Side chains at the interface between an antibody and a copper chaperone

The starting design is an antibody Fv modelled against a copper chaperone from Clostridium. Its heavy chain lies mainly along a target strand and the following loop, while its light chain rests on a helix.

Target sequence: MRSVIKVLELKNASDVVTIKKAISNKTGVLAIQINIEKREINVVYDDYLLTINDMVDCIEDLGYSIL

Starting design: VH: EVQLVESGGGLVQPGGSLRLSCAASGFTFSDHFMNWVRQAPGKGLEWVGEIRSKDNDYTTHYAESVKGRFTISRDDSKNSLYLQMNSLKTEDTAVYYCARLTPTVFFHRPDPDETDPWGQGTTVTVSS VL: DIVMTQTPLSLSVTPGQPASISCKSSQSLSLDENSAFLNWVLQKPGQSPQRLIYELSKRDSGVPDRFSGSGSGTDFTLKISRVEAEDVGVYYCMQSLDLYTFGQGTKLEIK

This is the structural model for those sequences.
């Protein structure tokens, strides 16, 4: 499963490190790509193990607003 | 074809001003952060500064060596990047490149066959 | 500012022999176990710079597989398994964690 999560703001590589650490540690995440220019988080995951909302909730809990 | 072309270089006295331009083509200029990088004669590359996209509020950042003297701007309607250089010093003598430097981390995404393009450079000489 | 230090600054290599270029950063560039905000840029004689390697070890399009990047934390290496004449130029490491900073460059020459 592949999904794109758009956020209101991504400032720098610190945001990339924070988000990648949180999302990549979830069981079922196969790959993650973070595009600062587009403010997009692209996730490849096993939808038997987690949902897009699990990742959205994780990102919001880190303090990022989802668009 | 992705292309960046710098212009506006020349000879200027210390304390003078000069404005460089960079014309972009072959990609969606307004979506990308843009950078200036310089290279003094016989020396290495030095990052000068960055301007972000409209979606990132056109935020600018500068190397300490140029902060307060140089200003980066862009005009997305003209696909153009600018560098205004004030209070020029002899150590500002360099070839100035405009470049697209990608800050993103990619996994499983095929690059759309774009590398981070650099222009051919324009020469600025600051000399009495 | 993140300081990038390259060694050696100049390297003369017999064709067909390996070459290794070290880059050290003043703070960790690691993103995860296998990637970092560390890039390699090549400037061939008379040419503009071009990206060679990004995200620590990923080769840009058209870059031969004899080029490899590795490292972690603050210590990074570019290796060329068999140097060819077309490999001459100046190699720069570049950090992309906090804005951008280049190393001093390593000039590679054929002996």
């Amino acid at each position: 499963m592949r999904s794109v999560i758009k956020v209101l703001e991504l400032k720098n590589a610190s945001d990339v490190v924070t988000i990648k650490k949180a999302i990549s540690n979830k069981t079922g995440v196969l790959a993650i790509q973070i595009n600062i220019e587009k403010r997009e988080i692209n996730v490849v995951y096993d939808d038997y193990l987690l949902t897009i909302n699990d990742m959205v909730d994780c990102i919001e809990d880190l303090g990022y607003s989802i668009l | 074809e992705v292309q960046l072309v710098e212009s506006g270089g020349g000879l200027v006295q210390p304390g003078g001003s000069l404005r460089l331009s960079c014309a972009a083509s072959g990609f969606t200029f307004s979506d990308h952060f843009m950078n200036w990088v310089r290279q003094a004669p016989g020396k290495g590359l030095e990052w000068v500064g960055e301007i972000r996209s409209k979606d990132n509020d056109y935020t600018t950042h500068y190397a300490e060596s140029v902060k307060g003297r140089f200003t980066i701007s862009r005009d997305d309607s003209k696909n153009s990047l600018y560098l205004q250089m004030n209070s020029l010093k002899t150590e500002d003598t360099a070839v100035y490149y405009c470049a697209r430097l990608t800050p993103t981390v990619f996994f499983h995404r095929p690059d759309p066959d774009e590398t981070d393009p650099w222009g051919q450079g324009t020469t600025v000489t600051v000399s009495s | 500012d993140i300081v990038m230090t390259q060694t050696p600054l100049s390297l003369s290599v017999t064709p067909g022999q390996p070459a290794s270029i070290s880059c050290k950063s003043s703070q960790s560039l690691s993103l995860d176990e296998n990637s970092a905000f560390l890039n390699w840029v090549l400037q061939k004689p008379g040419q503009s710079p071009q990206r060679l390697i990004y995200e620590l070890s990923k080769r840009d399009s058209g870059v031969p597989d004899r080029f490899s990047g590795s490292g972690s934390g603050t210590d990074f290496t570019l290796k060329i398994s068999r140097v060819e004449a077309e490999d001459v130029g100046v190699y720069y490491c570049m950090q992309s964690l906090d804005l951008y900073t280049f190393g001093q460059g390593t000039k590679l020459e054929i002996k």

Every structure and every effect on binding here is computed, not measured. Numbering is sequential along each chain. The prefixes H: and L: mark the antibody's heavy and light chains, and unprefixed residues belong to the target.

In CDR-H3, H:Val105 forms a backbone hydrogen bond with Ile34 and touches Val16. H:Pro103, H:Thr104 and H:Phe106 follow the stretch from Glu37 back to Gln33, and H:Phe107 leans on Lys20. H:His32, H:Phe33 and H:Asn56 surround Glu37, H:Arg52 hydrogen-bonds to the Lys11 backbone, and H:Asp55 forms a salt bridge with Arg39. On the helix, L:Leu31 and L:Phe37 cover a nonpolar patch around Val17, and L:Asp32 pairs with Lys20.

The H:p.His32Asn mutant is predicted to bind the target less avidly than the starting design. The histidine both lies against Glu37 and hydrogen-bonds to it. Asparagine is shorter and may be unable to do both, although the mutant cannot be placed reliably enough to tell.

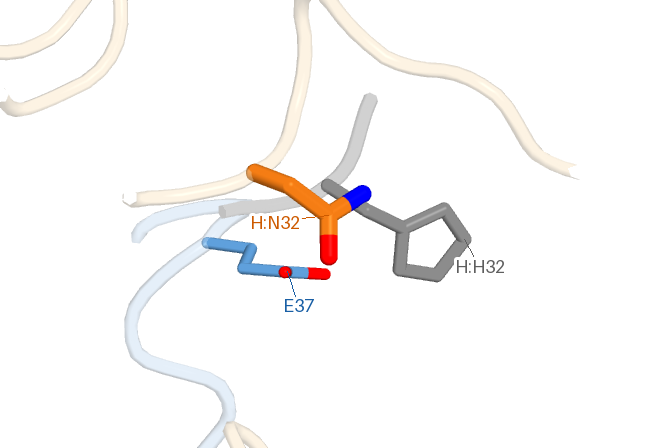
H:p.His32Asn beside Glu37, with the old side chain gray, the new one orange and the target's residues blue. Dashes in these pictures mark polar contacts in a single prediction; the discussion ignores those that don't recur across predictions.

The binder bearing H:p.Ser53Trp and H:p.Phe107Tyr is expected to engage the target less tightly than the start does. H:Ser53 only grazes Glu37, and H:Phe107 rests on Lys20. Tryptophan adds bulk and tyrosine a hydroxyl, but with no dependable pose, neither can be singled out.

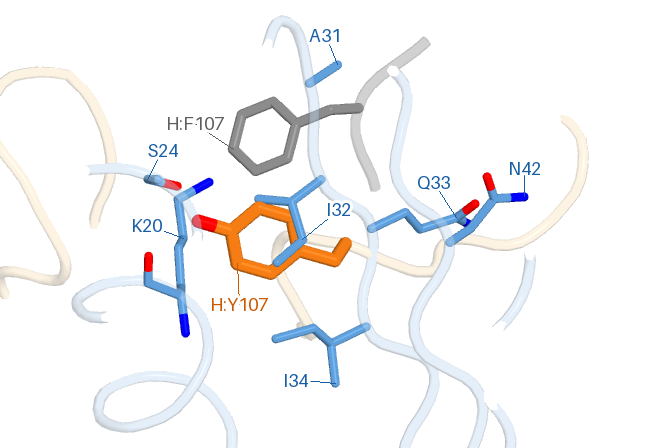
H:p.Phe107Tyr laid onto the earlier design's pose, near Lys20, Ser24 and Ala31 to Ile34.

Introducing H:p.Phe33Tyr and H:p.Phe107Tyr is predicted to lower binding. H:Phe33 lies against Ile36 and Glu37, and H:Phe107 against Lys20. A hydroxyl buried without a partner costs energy, which might apply at either ring, though the new contacts are uncertain.

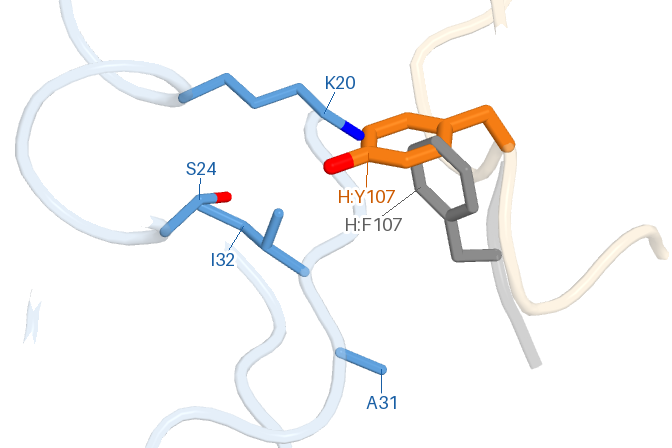
H:p.Phe107Tyr laid onto the earlier design's pose, with Lys20, Ser24, Ala31 and Ile32.

With H:p.Phe106Asn and H:p.His108Phe in place, the binder roughly matches the start in predicted binding, and the pair is not kept. H:Asn106 still touches Gln33. Where H:His108 only brushes Ala31, phenylalanine spreads over Arg2, Ala31, Ile32, Gln33 and Asn42. A gain at one position may offset a loss at the other, or both changes may be neutral.

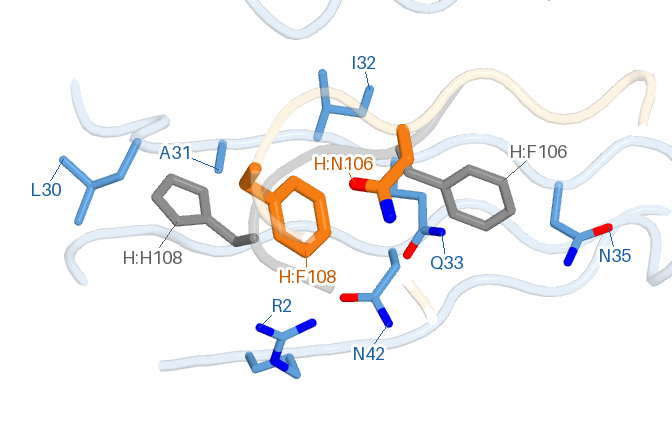
H:p.His108Phe and H:p.Phe106Asn with Arg2, Leu30 to Gln33, Asn35 and Asn42.

The mutant with H:p.Phe33Tyr and H:p.Thr104Ser is expected to bind less avidly than the start. Serine lacks the methyl group of the threonine that rests on Asn35, and tyrosine again adds polarity to the ring beside Ile36 and Glu37. No trustworthy pose emerges. Both mutants containing H:Tyr33 fare worse, but each carries a second change, so suspicion falls short of proof.

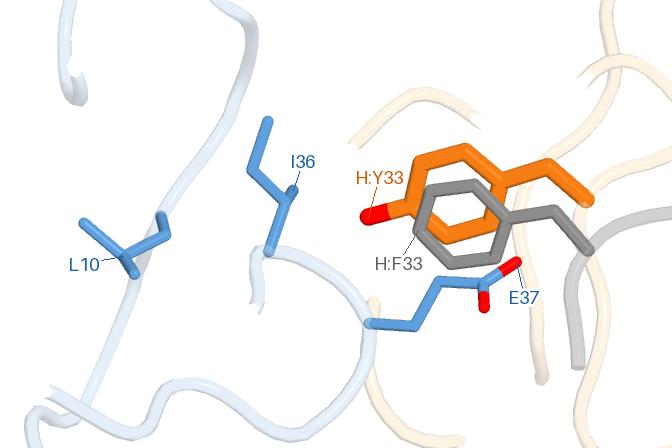
H:p.Phe33Tyr with Leu10, Ile36 and Glu37.

The binder bearing H:p.Phe106Arg is predicted to engage the target less tightly than the start, which remains the best design so far. A neutral ring against Gln33 becomes a long, charged side chain whose placement is unresolved. Since asparagine is tolerated here, at least alongside H:Phe108, arginine's charge or length may matter more than the missing ring.

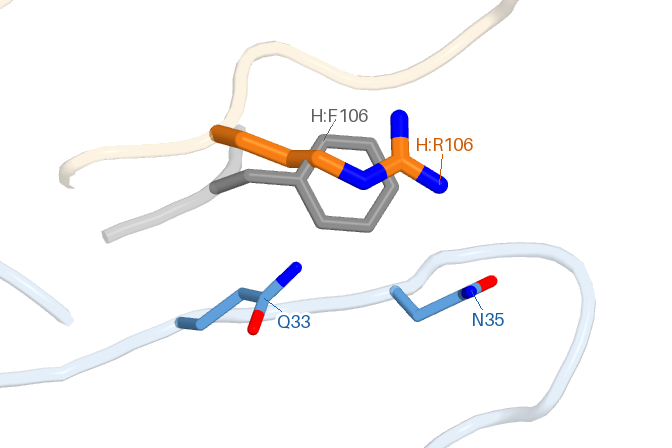
H:p.Phe106Arg with Gln33 and Asn35.

Introducing H:p.Asp55Glu and H:p.Arg109Met is predicted to raise binding, and this becomes the best design so far. The longer glutamate trades the salt bridge with Arg39 for one with Lys6, while holding Arg39 through a backbone hydrogen bond. H:Arg109 scarcely reaches Gln33, whereas methionine lies across Ala31, Ile32, Gln33 and Asn42, suggesting that this strand surface suits an uncharged side chain. Elsewhere, H:Phe107 gains contact with Val16 and a backbone hydrogen bond with Ile32, H:Arg52 bonds to Asn12, and L:Leu31 leaves Lys20. The credit cannot be divided between the two changes.

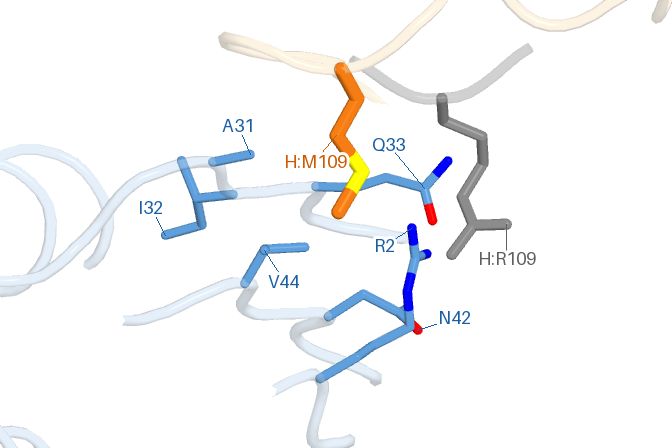
H:p.Arg109Met, with the old binder laid onto the new pose, near Arg2, Ala31 to Gln33, Asn42 and Val44.

With H:p.Asn56Pro and H:p.Phe106Tyr in place, the binder is predicted to underperform the best design so far by a wide margin. H:Asn56 hydrogen-bonds to Arg39 and the Glu37 backbone, and H:Phe106 rests on Gln33. Proline cannot donate a hydrogen bond and restricts loop shape, making it a plausible cause. The pose is uncertain, however, and the tyrosine may contribute.

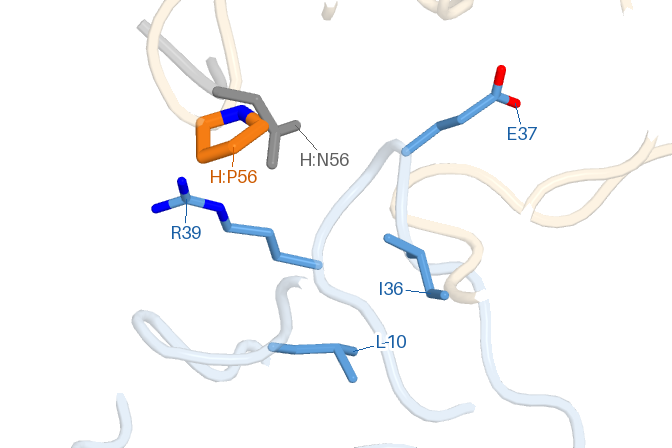
H:p.Asn56Pro laid onto the earlier design's pose, with Leu10, Ile36, Glu37 and Arg39.

The H:p.Arg52Lys mutant is expected to bind less avidly than the best design so far. Arginine hydrogen-bonds to Asn12 and the Lys11 backbone, while the lysine version has no reliable pose. Because the positive charge is preserved, the reach and multiple donors of the guanidinium group probably matter.

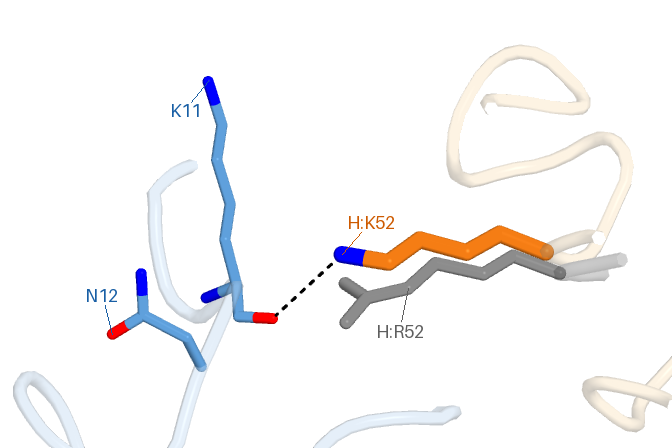
H:p.Arg52Lys with Lys11 and Asn12.

The binder bearing H:p.Val105Met is predicted to engage the target less tightly than the best design so far does. Methionine keeps both the Val16 contact and the backbone bond with Ile34. Nearby, H:Arg52 loses Asn12 and H:Phe107 loses Ile34, while H:Glu55 settles against Arg39 and L:Phe37 against Val16. These mixed shifts offer no clear explanation, though beta-branched valine may better support an extended backbone.

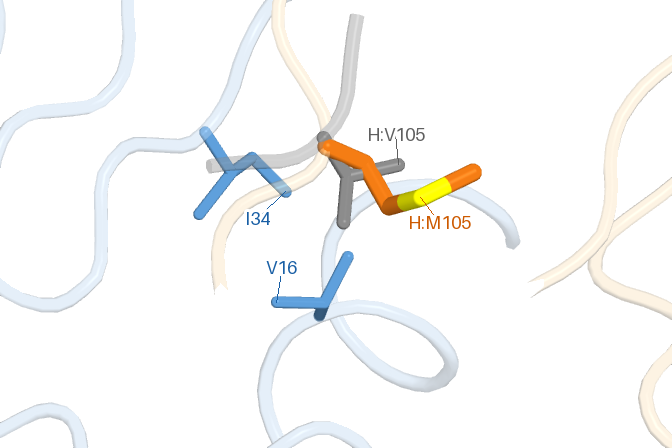
H:p.Val105Met with Val16 and Ile34.

Introducing H:p.Asp31Tyr and H:p.Met109Ser is expected to lower binding. The tyrosine, like the aspartate, only skims Glu37. Serine gives up methionine's coverage of Ala31, Ile32, Gln33 and Asn42 for a faint touch on Gln33, and H:Phe107 loses contact with Ile34. The lost packing is the likelier cause, although this pair does not isolate it.

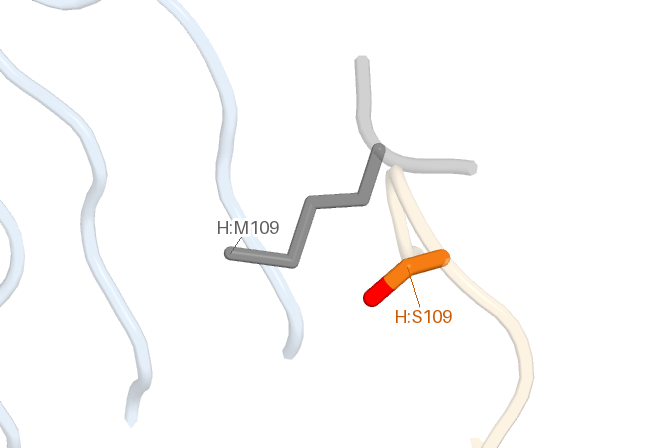
H:p.Met109Ser, with the old binder laid onto the new pose and no target residue close enough to draw.

With H:p.Arg52Gln and H:p.Thr104Ser in place, predicted binding falls far below that of the best design so far. Glutamine is shorter than the arginine that reaches Lys11 and Asn12, and has no charge. Serine trims a threonine that by now both touches and hydrogen-bonds to Asn35. Either loss could matter, and the mutant's own contacts cannot be assigned.

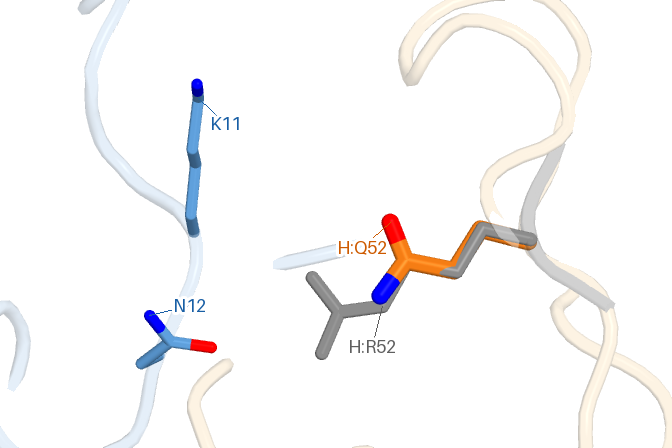
H:p.Arg52Gln laid onto the earlier design's pose, with Lys11 and Asn12.

The H:p.Met109Trp mutant is predicted to bind far more avidly than the best design so far, and takes its place. Tryptophan keeps methionine's contacts with Ala31, Ile32, Gln33 and Asn42, and extends to Arg2 and Val44. Its broad, rigid indole probably covers the strand surface better than a flexible chain can. Farther away, H:Asp31 gains a salt bridge with Lys38 and H:Ser53 a hydrogen bond to the Glu37 backbone. H:Arg52 releases Asn12, H:Glu55 its backbone bond to Arg39, and H:Phe107 its contact with Val16. Here the gain traces to a single change.

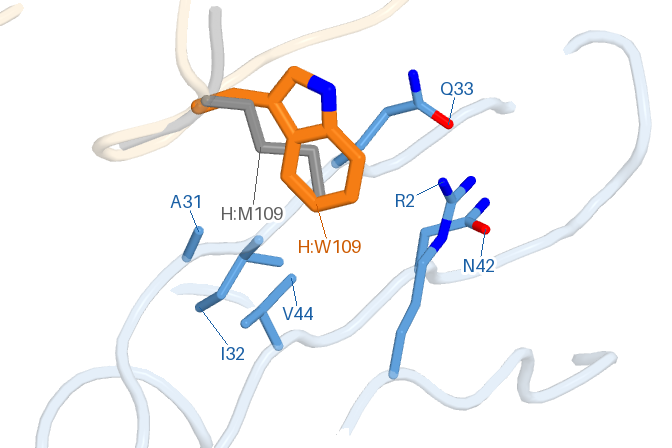
H:p.Met109Trp with Arg2, Ala31 to Gln33, Asn42 and Val44.

The binder bearing L:p.Leu97Val is expected to engage the target less tightly than the best design so far. Valine sits against Ala13, which leucine hardly reaches, and L:Phe37 picks up Val16. However, H:Asp31 loses its salt bridge with Lys38, H:Glu55 its packing on that lysine, and H:Ser53 its bond to Glu37. Closer local contact seems to come at a cost elsewhere.

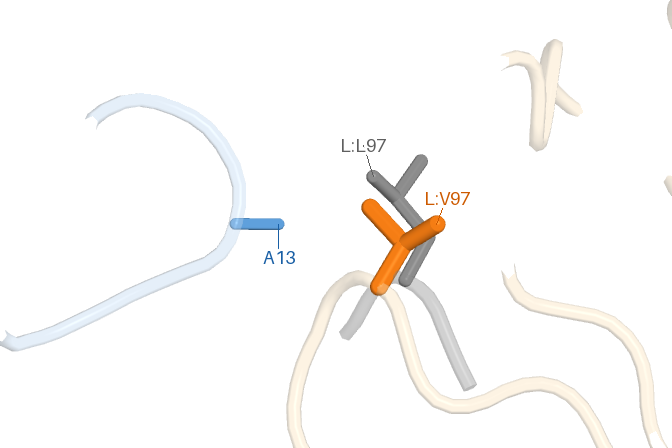
L:p.Leu97Val beside Ala13.

Introducing H:p.Glu55Gln is predicted to lower binding. In the best design so far, the glutamate forms salt bridges with Lys6 and Arg39. Glutamine has nearly the same shape but makes only hydrogen bonds to them, suggesting that this basic patch favors a negative charge. The H:Asp31 salt bridge also disappears, as do the bonds from H:Ser53 to Glu37 and from H:Asn56 to Ile36.

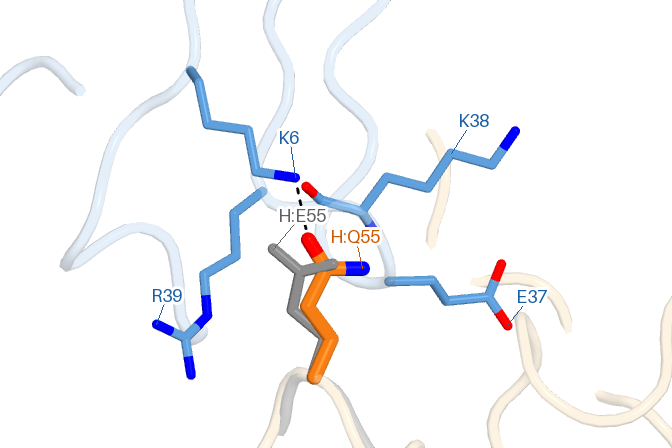
H:p.Glu55Gln with Lys6, Glu37, Lys38 and Arg39.

With H:p.Ser53Asn and H:p.Trp109Met in place, the binder is expected to underperform the best design so far. Asparagine preserves serine's bond to the Glu37 backbone, but methionine falls short of Arg2 and Val44. H:Asp31 also parts from Lys38, and H:Asn56 loses its bond to Ile36. The earlier direct comparison of methionine with tryptophan points to the missing indole, leaving the asparagine's effect unknown.

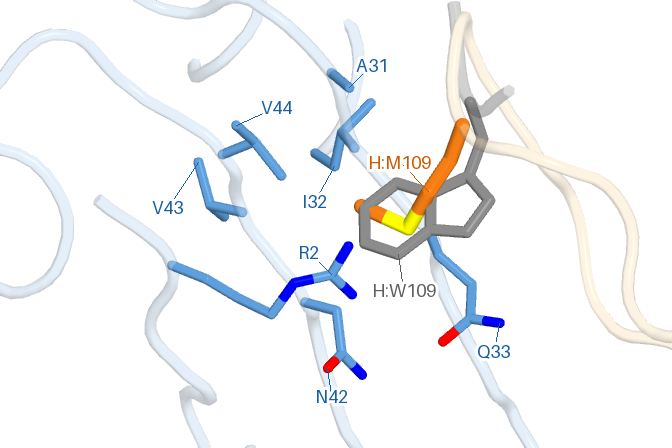
H:p.Trp109Met with Arg2, Ala31 to Gln33 and Asn42 to Val44.

The mutant with H:p.Arg52His and L:p.Leu31Met is predicted to bind far less avidly than the best design so far. Histidine loses arginine's bond to the Lys11 backbone and finds no lasting partner. Methionine only grazes Val17, where leucine packs. Both may contribute, but the result agrees with the other replacements of H:Arg52.

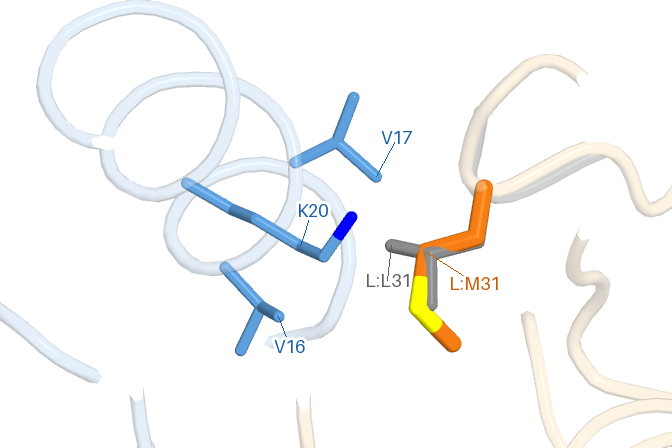
L:p.Leu31Met with Val16, Val17 and Lys20.

The binder bearing L:p.Ser30Thr and L:p.Leu97Gln is predicted to engage the target more tightly than the best design so far, and both changes are kept. L:Thr30 remains at the fringe of Val17 and L:Gln97 at the fringe of Ala13, just like the residues they replace. The contacts do not explain this gain.

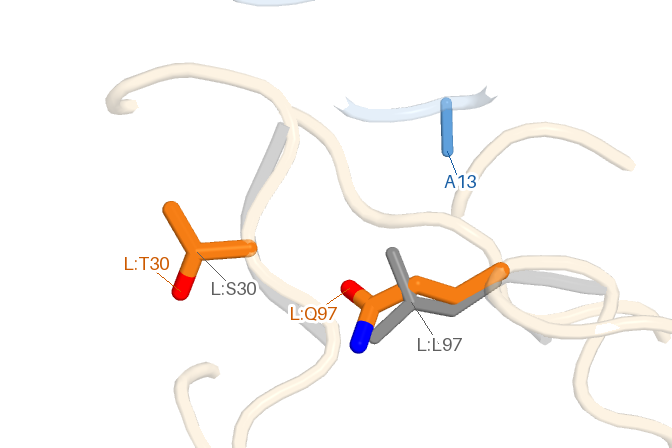
L:p.Ser30Thr and L:p.Leu97Gln, shown with Ala13.

This mutant is the best design overall, with a confidently modelled interface and far better predicted binding than the start. Relative to the start, it carries H:p.Asp55Glu, H:p.Arg109Trp, L:p.Ser30Thr and L:p.Leu97Gln.

Final design: VH: EVQLVESGGGLVQPGGSLRLSCAASGFTFSDHFMNWVRQAPGKGLEWVGEIRSKENDYTTHYAESVKGRFTISRDDSKNSLYLQMNSLKTEDTAVYYCARLTPTVFFHWPDPDETDPWGQGTTVTVSS VL: DIVMTQTPLSLSVTPGQPASISCKSSQSLTLDENSAFLNWVLQKPGQSPQRLIYELSKRDSGVPDRFSGSGSGTDFTLKISRVEAEDVGVYYCMQSQDLYTFGQGTKLEIK

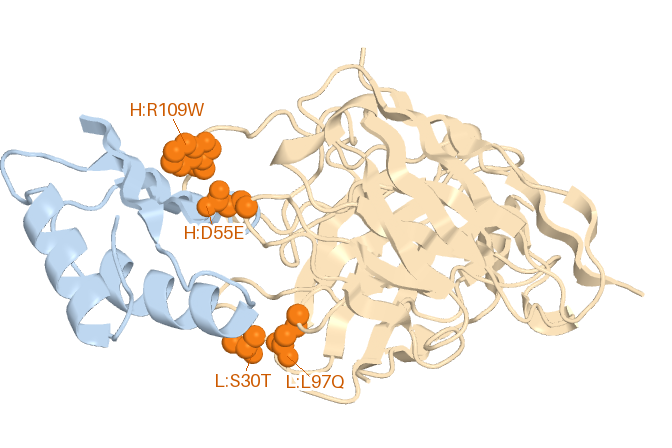
The whole final complex, with the target pale blue, the binder pale orange and side chains that differ from the start as orange spheres.

The predictions favor a binder whose CDR-H3 pairs backbone to backbone with the target strand, through H:Val105 at Ile34 and H:Phe107 at Ile32, and lays a large aromatic side chain, H:Trp109, over the surface around Ala31 and Val44. In CDR-H2, they favor an acid, H:Glu55, facing Lys6 and Arg39, and the long hydrogen-bond donor H:Arg52 reaching the Lys11 backbone. H:His32, H:Phe33, H:Ser53, H:Asn56 and H:Pro103 hold the loop around Glu37 with rings and small polar groups. On the helix, L:Phe37 supplies nonpolar contact and L:Asp32 a countercharge for Lys20, while L:Thr30 and L:Gln97 are supported only as a pair.

The predictions disfavor replacing H:Arg52, even with lysine, neutralizing H:Glu55, or shrinking H:Trp109. They also count against asparagine for H:His32, methionine for H:Val105, arginine for H:Phe106 and valine for L:Leu97. Proline for H:Asn56, serine for H:Thr104 and tyrosine for H:Phe33 or H:Phe107 call for caution too, though that evidence comes only from paired changes.